# Shaping a minibinder for bacterial E2 family protein E

The target is E2 family protein E from bacteria, possibly a single domain of it.

Target sequence: MLTDILLQEIAGLRDGGYKVELIEGDGFANIILDDYPLPPMYNKQSTRLLLRIPISYPNGNPDMFWTAPDLLCEDGRTPTNADSLEDHLGQQWRRFSWHPQGWNPSIGNLSMYLEFVNNGLARAVKSNQ

Its binding site combines a helix presenting Glu115, Asn118, Asn119 and Ala122, a proline-rich loop from Asp35 to Met41, and a helix end and loop from Arg14 to Lys19. A 90-residue minibinder faces these with helices 3 and 4.

Starting binder: SIKEYIEELVRNPGMTVNELIRKHGLDKLSGETLYNLLNRLIALAQKMLREEGDKMSEETRKRYEEILAQAIEAFYAAFYRFMEEEARNN

Computed backbone of the complex, before any changes:
Amino acid sequence: MLTDILLQEIAGLRDGGYKVELIEGDGFANIILDDYPLPPMYNKQSTRLLLRIPISYPNGNPDMFWTAPDLLCEDGRTPTNADSLEDHLGQQWRRFSWHPQGWNPSIGNLSMYLEFVNNGLARAVKSNQ
Amino acid sequence: SIKEYIEELVRNPGMTVNELIRKHGLDKLSGETLYNLLNRLIALAQKMLREEGDKMSEETRKRYEEILAQAIEAFYAAFYRFMEEEARNN
């Protein structure tokens, strides 16, 4: 059973405009955001986005994020720290191995986690290599 | 709130997203904060168009599409400001 806090935050994301699917499995609340806006310099303007939220949330912190497997920089490079492809929920995803720094479960929420995701996407597409 | 900003833009068809940003002092935010705010604005405008577009007049629907196009341009501008600020801080 998901906590009331997590369900309220998912409802808040939906109220805020995000298309959100929720699929429980294997100790995670799997949240898929569709048509998630991307910064420039990717080969797409939007992506599906997977967050894997521990069912113990907020006591368990989420980590990393996953996109469509064909998401690349517009020049064909893989984004920084995003070389791995993984199978989740019967489909393939690109894993962004980015880790929130200084996450405080007492004040952290999914809206703030999406800020972490956005900032990671922005940094991952800007590479000197 | 983000919804109130979108409603103001709809009520004022001559107002650009950049003019709204300046009017409310949002240009004084860091690039990072504005970038994330504009992500949320894009998402909400998309939702309103998706869920209520069939009930909108053609004129109102075209206004939402105009707002989206301008918000995406502002979002990209905020992205470059954010990256510039990051480079200075490192």

All structures and binding effects here are inferred by computation, not observed. Each mutant is built on the running best and compared with it, and every mutation is in the binder.

## 1. Tyr35Leu + Glu86Met

Problem: What predicted consequence does Tyr35Leu + Glu86Met have for binding?

Solution: Predicted binding becomes stronger, making this the running best. In helix 3, Tyr35 lies against the target's Pro39, Asn118 and Ala122 and hydrogen-bonds to the Asn118 backbone; leucine only grazes the last two. In helix 4, Met86 replaces a salt bridge to target Arg123 with packing. The binder's Asn39 gains contact with Pro37 and Asn118, and its Lys3 pairs with Asp15. Better seating may explain the gain, but neither mutation can be credited alone.

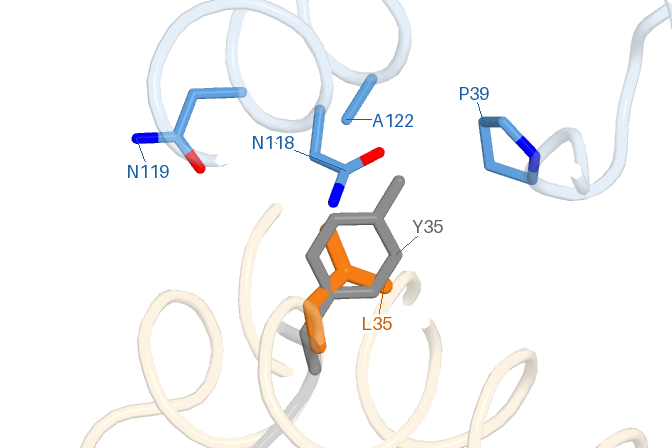
Tyr35Leu near target Pro39, Asn118, Asn119 and Ala122, with the old side chain gray, the new one orange and target residues blue. In every panel, a dashed line is a polar contact in that particular model; the text goes by what most predictions agree on, which may be fewer bonds.

## 2. Glu32Tyr + Ile42Val

Problem: Is the Glu32Tyr + Ile42Val mutant predicted to out-bind the running best?

Solution: No, it falls far short. Both positions are in helix 3. Tyr32 rests against target Glu115 and Asn119 but lacks glutamate's hydrogen bond to Asn119, while the smaller Val42 still meets Pro37. Contacts around target Gly17 also rearrange, suggesting a shifted helix, though which mutation is responsible is unclear.

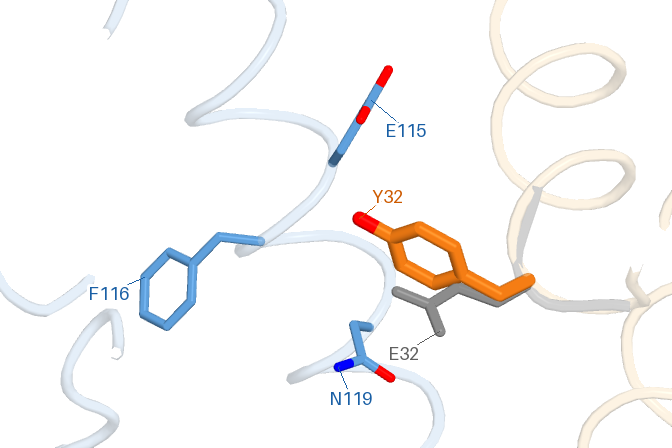
Glu32Tyr beside target Glu115, Phe116 and Asn119.

## 3. Arg40His + Ala43Asp

Problem: Briefly, Arg40His + Ala43Asp and predicted binding?

Solution: They impair it greatly. In the running best, Arg40 of helix 3 forms a salt bridge with target Glu115 and hydrogen-bonds to the Ser111 backbone, while Ala43 nestles against Gly17 and Tyr18. The mutant cannot be placed reliably, so its contacts are unknown. Plausibly, histidine cannot maintain the bridge and aspartate brings charge into a tight space.

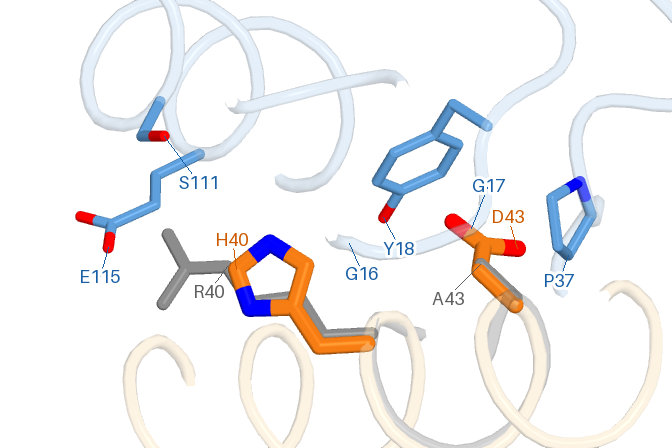
Arg40His + Ala43Asp laid onto the earlier pose, near target Gly17, Tyr18, Ser111 and Glu115.

## 4. Lys3Arg

Problem: Is Lys3Arg a predicted improvement over the running best?

Solution: No, it is on par. In helix 1, arginine keeps lysine's salt bridge with target Asp15 and adds a hydrogen bond to its backbone. Either positive side chain seems sufficient.

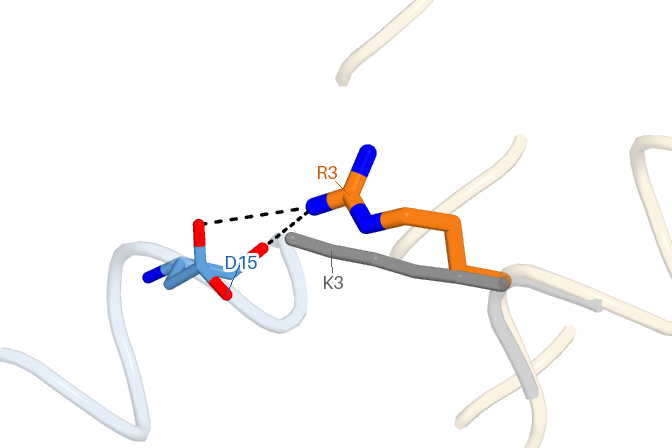
Lys3Arg beside target Asp15.

## 5. Lys47Ser + Phe75Trp

Problem: Should Lys47Ser + Phe75Trp be considered a predicted downgrade?

Solution: Yes, a large one. Lys47 in helix 3 lies along target Asp15 and Gly17, whereas serine makes no lasting contact. Phe75 in helix 4 covers Leu38 and Pro39, but the mutant docks differently, with Trp75 against Trp103, Asn104, Ile107 and Met112. Lost reach, added bulk or both may undo the original fit.

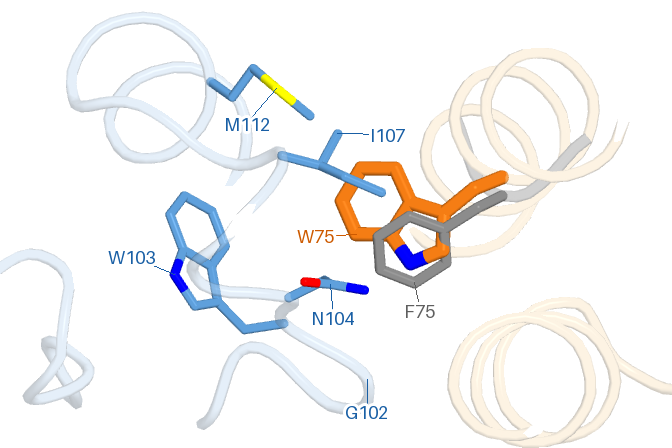
Phe75Trp near target Trp103, Asn104, Ile107 and Met112, with the old binder laid onto the new pose.

## 6. Asn39His

Problem: What does Asn39His do to predicted binding?

Solution: Predicted binding becomes stronger, and this mutant is the new running best. Asn39 in helix 3 hydrogen-bonds to target Tyr18 and Asn118. Histidine keeps the Tyr18 bond, trades the other for one to the Pro37 backbone, and fits among Tyr18, Tyr36, Pro37 and Asn118. The binder's Leu44 also gains a backbone hydrogen bond with Gly16. A polar ring probably suits this pocket because it fills space while satisfying polar partners.

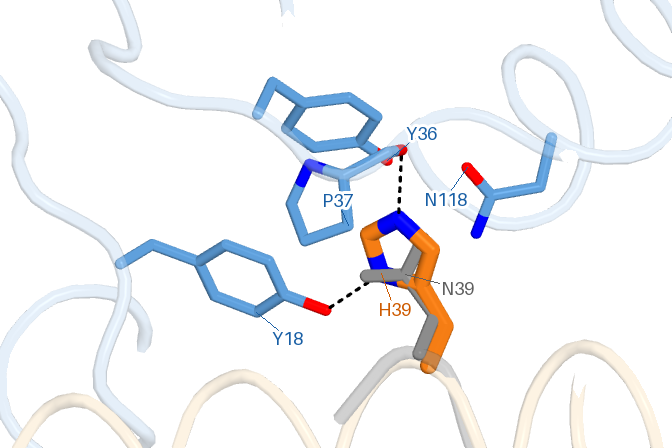
Asn39His among target Tyr18, Tyr36, Pro37 and Asn118.

## 7. Ala87Arg

Problem: Can Ala87Arg be expected to out-bind the running best?

Solution: No, it ties. Ala87, near the end of helix 4, only brushes target Lys126, and arginine finds no stable partner. The position appears peripheral.

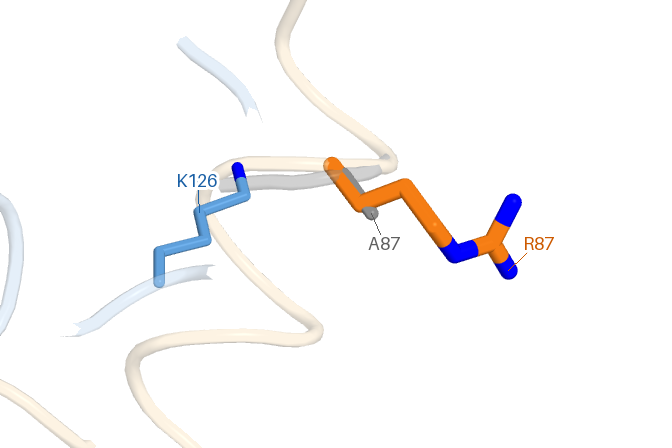
Ala87Arg near target Lys126.

## 8. His39Phe

Problem: In short, what is the predicted effect of His39Phe on binding?

Solution: It impairs it severely. Phenylalanine still touches target Tyr18, Tyr36 and Pro37 but cannot make histidine's hydrogen bonds. Other helix 3 links disappear too, including Arg40's salt bridge to target Glu115. A ring alone seems insufficient.

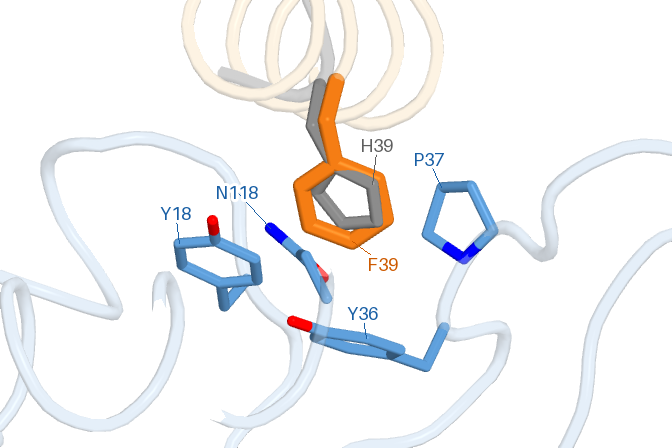
His39Phe among target Tyr18, Tyr36, Pro37 and Asn118.

## 9. His39Met

Problem: Is His39Met expected to improve on the running best?

Solution: No, it is a long step backward. Methionine reaches target Tyr36, Pro37 and Asn118, but loses Tyr18 and the hydrogen bond to Pro37. The binder's Ile42 also leaves Pro37. As with phenylalanine, the likely problem is nonpolar packing where hydrogen bonding is needed.

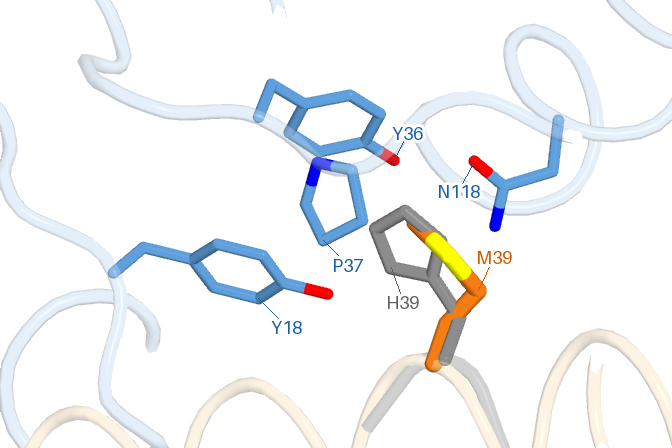
His39Met with target Tyr18, Tyr36, Pro37 and Asn118.

## 10. Lys23Glu + Phe82Met

Problem: Does Lys23Glu + Phe82Met count as a predicted downgrade?

Solution: No, it is essentially a lateral move. Position 23 in helix 2 stays clear of the target with either charge. In helix 4, Met82 preserves phenylalanine's contacts with target Asn119 and Ala122 and adds Arg123, so a ring seems optional here.

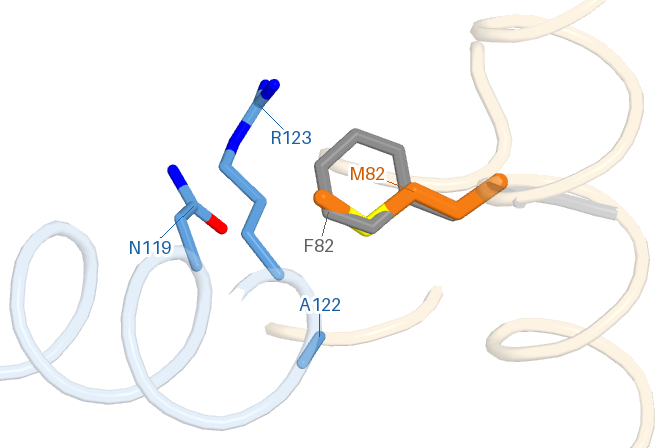
Phe82Met beside target Asn119, Ala122 and Arg123.

## 11. Met86Gln

Problem: What consequence is Met86Gln predicted to have for binding?

Solution: Essentially none. Glutamine only skims target Arg123, which methionine leans against, but the binder's Phe82 and Met83 now reach it. These helix 4 neighbors may compensate.

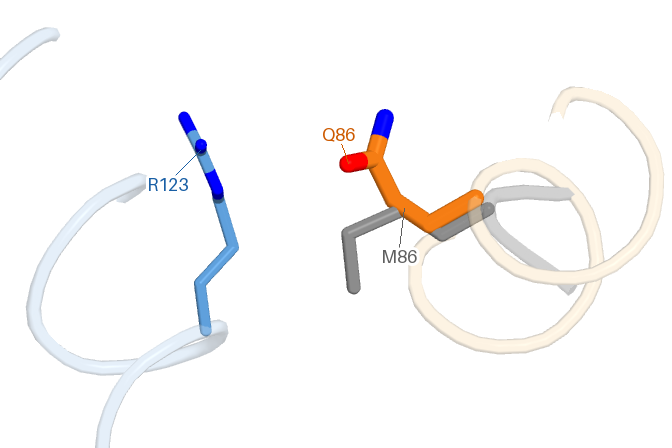
Met86Gln near target Arg123.

## 12. Phe79Trp + Met83Glu

Problem: Is Phe79Trp + Met83Glu predicted to out-bind the running best?

Solution: No, it falls short. In helix 4, Phe79 sits among the target's Pro39, Pro40, Met41, Ala122 and Val125; tryptophan keeps all but Met41. Glu83 retains methionine's contact with Lys126, without forming a salt bridge, and loses Ala122. A larger ring or a nearby charge may disturb this hydrophobic patch, but their effects cannot be separated.

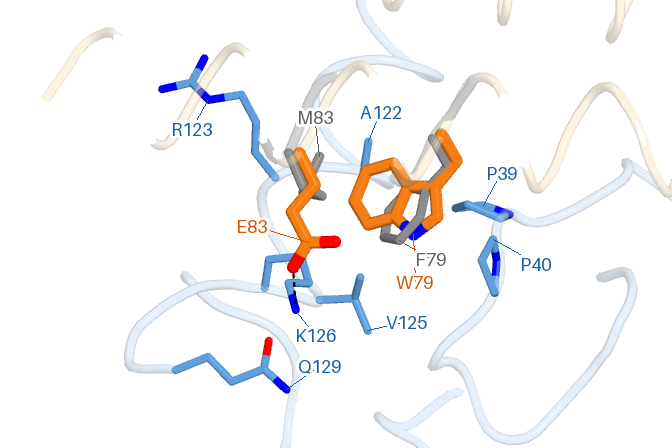
Phe79Trp + Met83Glu near target Pro39, Pro40, Ala122, Val125 and Lys126.

## 13. Arg40Val + Tyr80Leu

Problem: Briefly, Arg40Val + Tyr80Leu and predicted binding?

Solution: They impair it heavily. Val40 cannot form arginine's salt bridge with target Glu115 and merely grazes Gly16. In helix 4, Leu80 gives up tyrosine's contact with Pro40. The binder's Leu44, Lys47 and Arg50 also lose links to the Asp15–Gly17 stretch. Both mutants lacking Arg40 fare badly, which suggests it matters, although each carries another mutation.

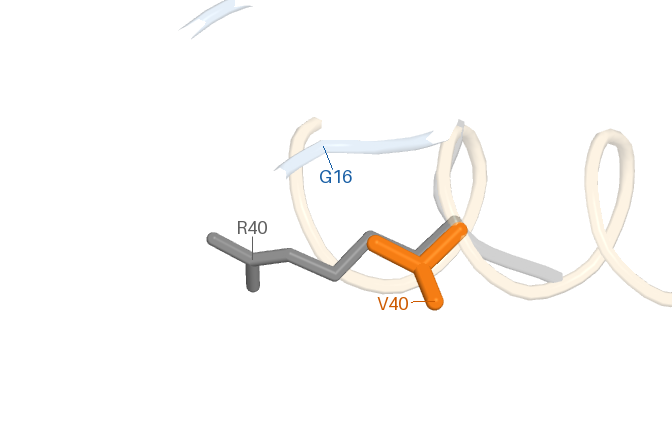
Arg40Val near target Gly16, with the old binder laid onto the new pose.

## 14. Asn36His

Problem: Is Asn36His a predicted improvement for binding the target?

Solution: No, it is on par. In helix 3, histidine keeps asparagine's contact with target Glu115 and its hydrogen bond to Asn119. The bond to Asn118 is lost and appears dispensable.

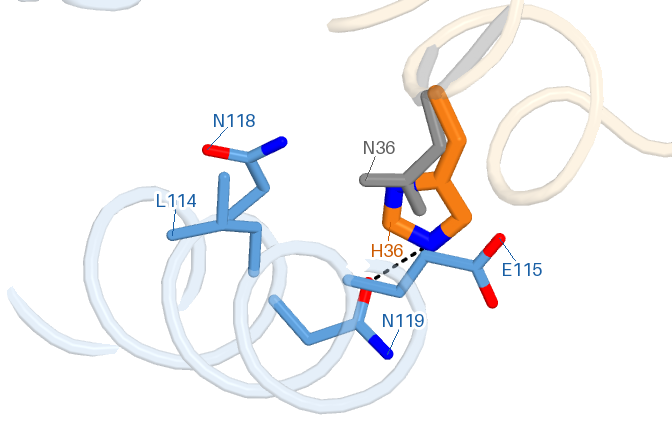
Asn36His beside target Leu114, Glu115, Asn118 and Asn119.

## 15. Leu44Lys

Problem: Should we regard Leu44Lys as a predicted downgrade?

Solution: No, it is a sideways move. Position 44 in helix 3 holds target Gly16 through a backbone-to-backbone hydrogen bond, which survives the swap. Lysine adds contact with Gly16 and a bond to the Asp15 backbone, perhaps too exposed to contribute much.

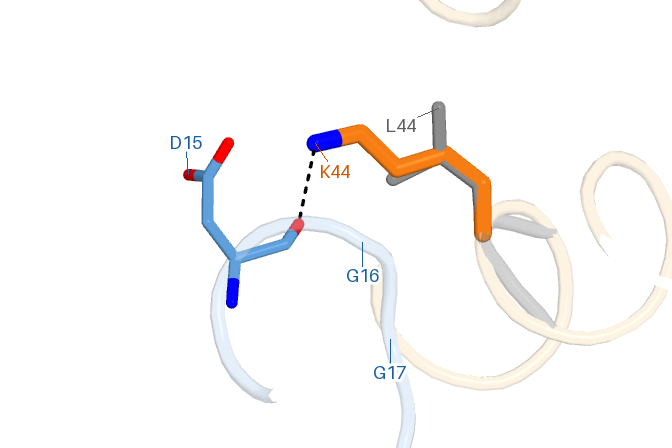
Leu44Lys beside target Asp15, Gly16 and Gly17.

## 16. Glu32Phe

Problem: How does Glu32Phe affect predicted binding?

Solution: It is about unchanged. Phenylalanine exchanges the hydrogen bond to target Asn119 for packing against Glu115 and Asn119, while the binder's Asn36 and Phe82 lose links to Asn119. Since a ring is tolerated here, the large loss with Glu32Tyr + Ile42Val may involve the hydroxyl, Val42 or the different background design.

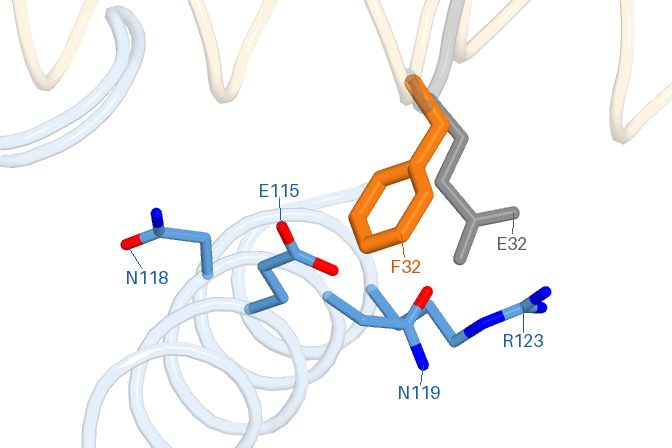
Glu32Phe near target Glu115, Asn118, Asn119 and Arg123.

## 17. Gln46Lys + Met83Ile

Problem: Can Gln46Lys + Met83Ile be expected to out-bind the running best?

Solution: No, it ties. Gln46 in helix 3 lightly touches target Asp35 and Pro37, while lysine forms a salt bridge with Asp35. Ile83 keeps contact with Lys126 but loses Ala122. The changes may cancel, or both may be minor.

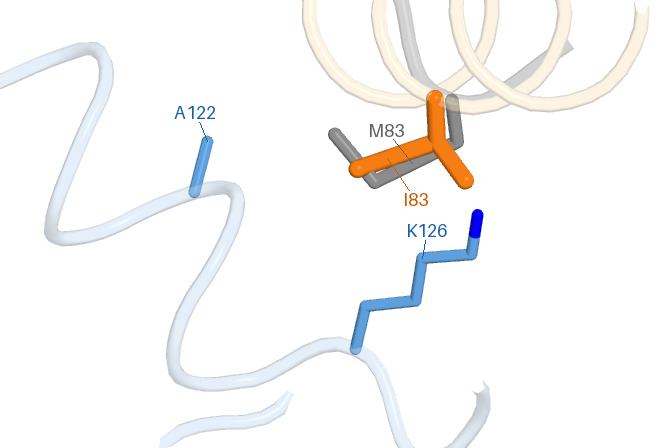
Met83Ile near target Ala122 and Lys126.

## What this target wants

The best design carries Tyr35Leu + Asn39His + Glu86Met. It is predicted to bind far better than the starting binder, with a confidently modelled interface.

Final binder: SIKEYIEELVRNPGMTVNELIRKHGLDKLSGETLLNLLHRLIALAQKMLREEGDKMSEETRKRYEEILAQAIEAFYAAFYRFMEEMARNN

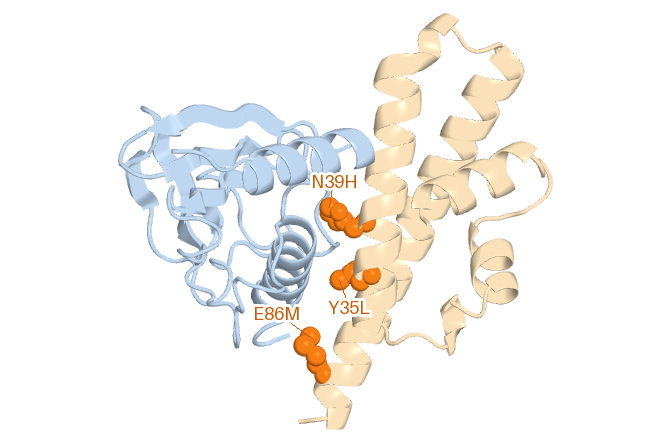
The final complex, with the target pale blue, the binder pale orange and side chains that differ from the start as orange spheres.

The clearest preference in the predictions is for histidine at binder position 39, where it both fills the pocket and hydrogen-bonds to target Tyr18 and Pro37. Asparagine does less well, and nonpolar phenylalanine and methionine do much worse.

With less certainty, because the evidence comes from paired mutations, the predictions favor keeping Arg40 opposite target Glu115, a small Ala43 against Gly17 and Tyr18, Ile42 against Pro37 and a long Lys47 beside Asp15. On helix 4, they favor Phe75, Phe79 and Tyr80 over the target's proline-rich loop, with a nonpolar residue at 83.

Binder positions 3, 32, 36, 44, 82, 86 and 87 tolerate some variation, and extra polar contacts at the edges bring no clear predicted gain. The predictions argue against removing hydrogen bonding at 39 and, more tentatively, against losing the charge at 40, adding charge at 43 or enlarging the rings at 75 and 79.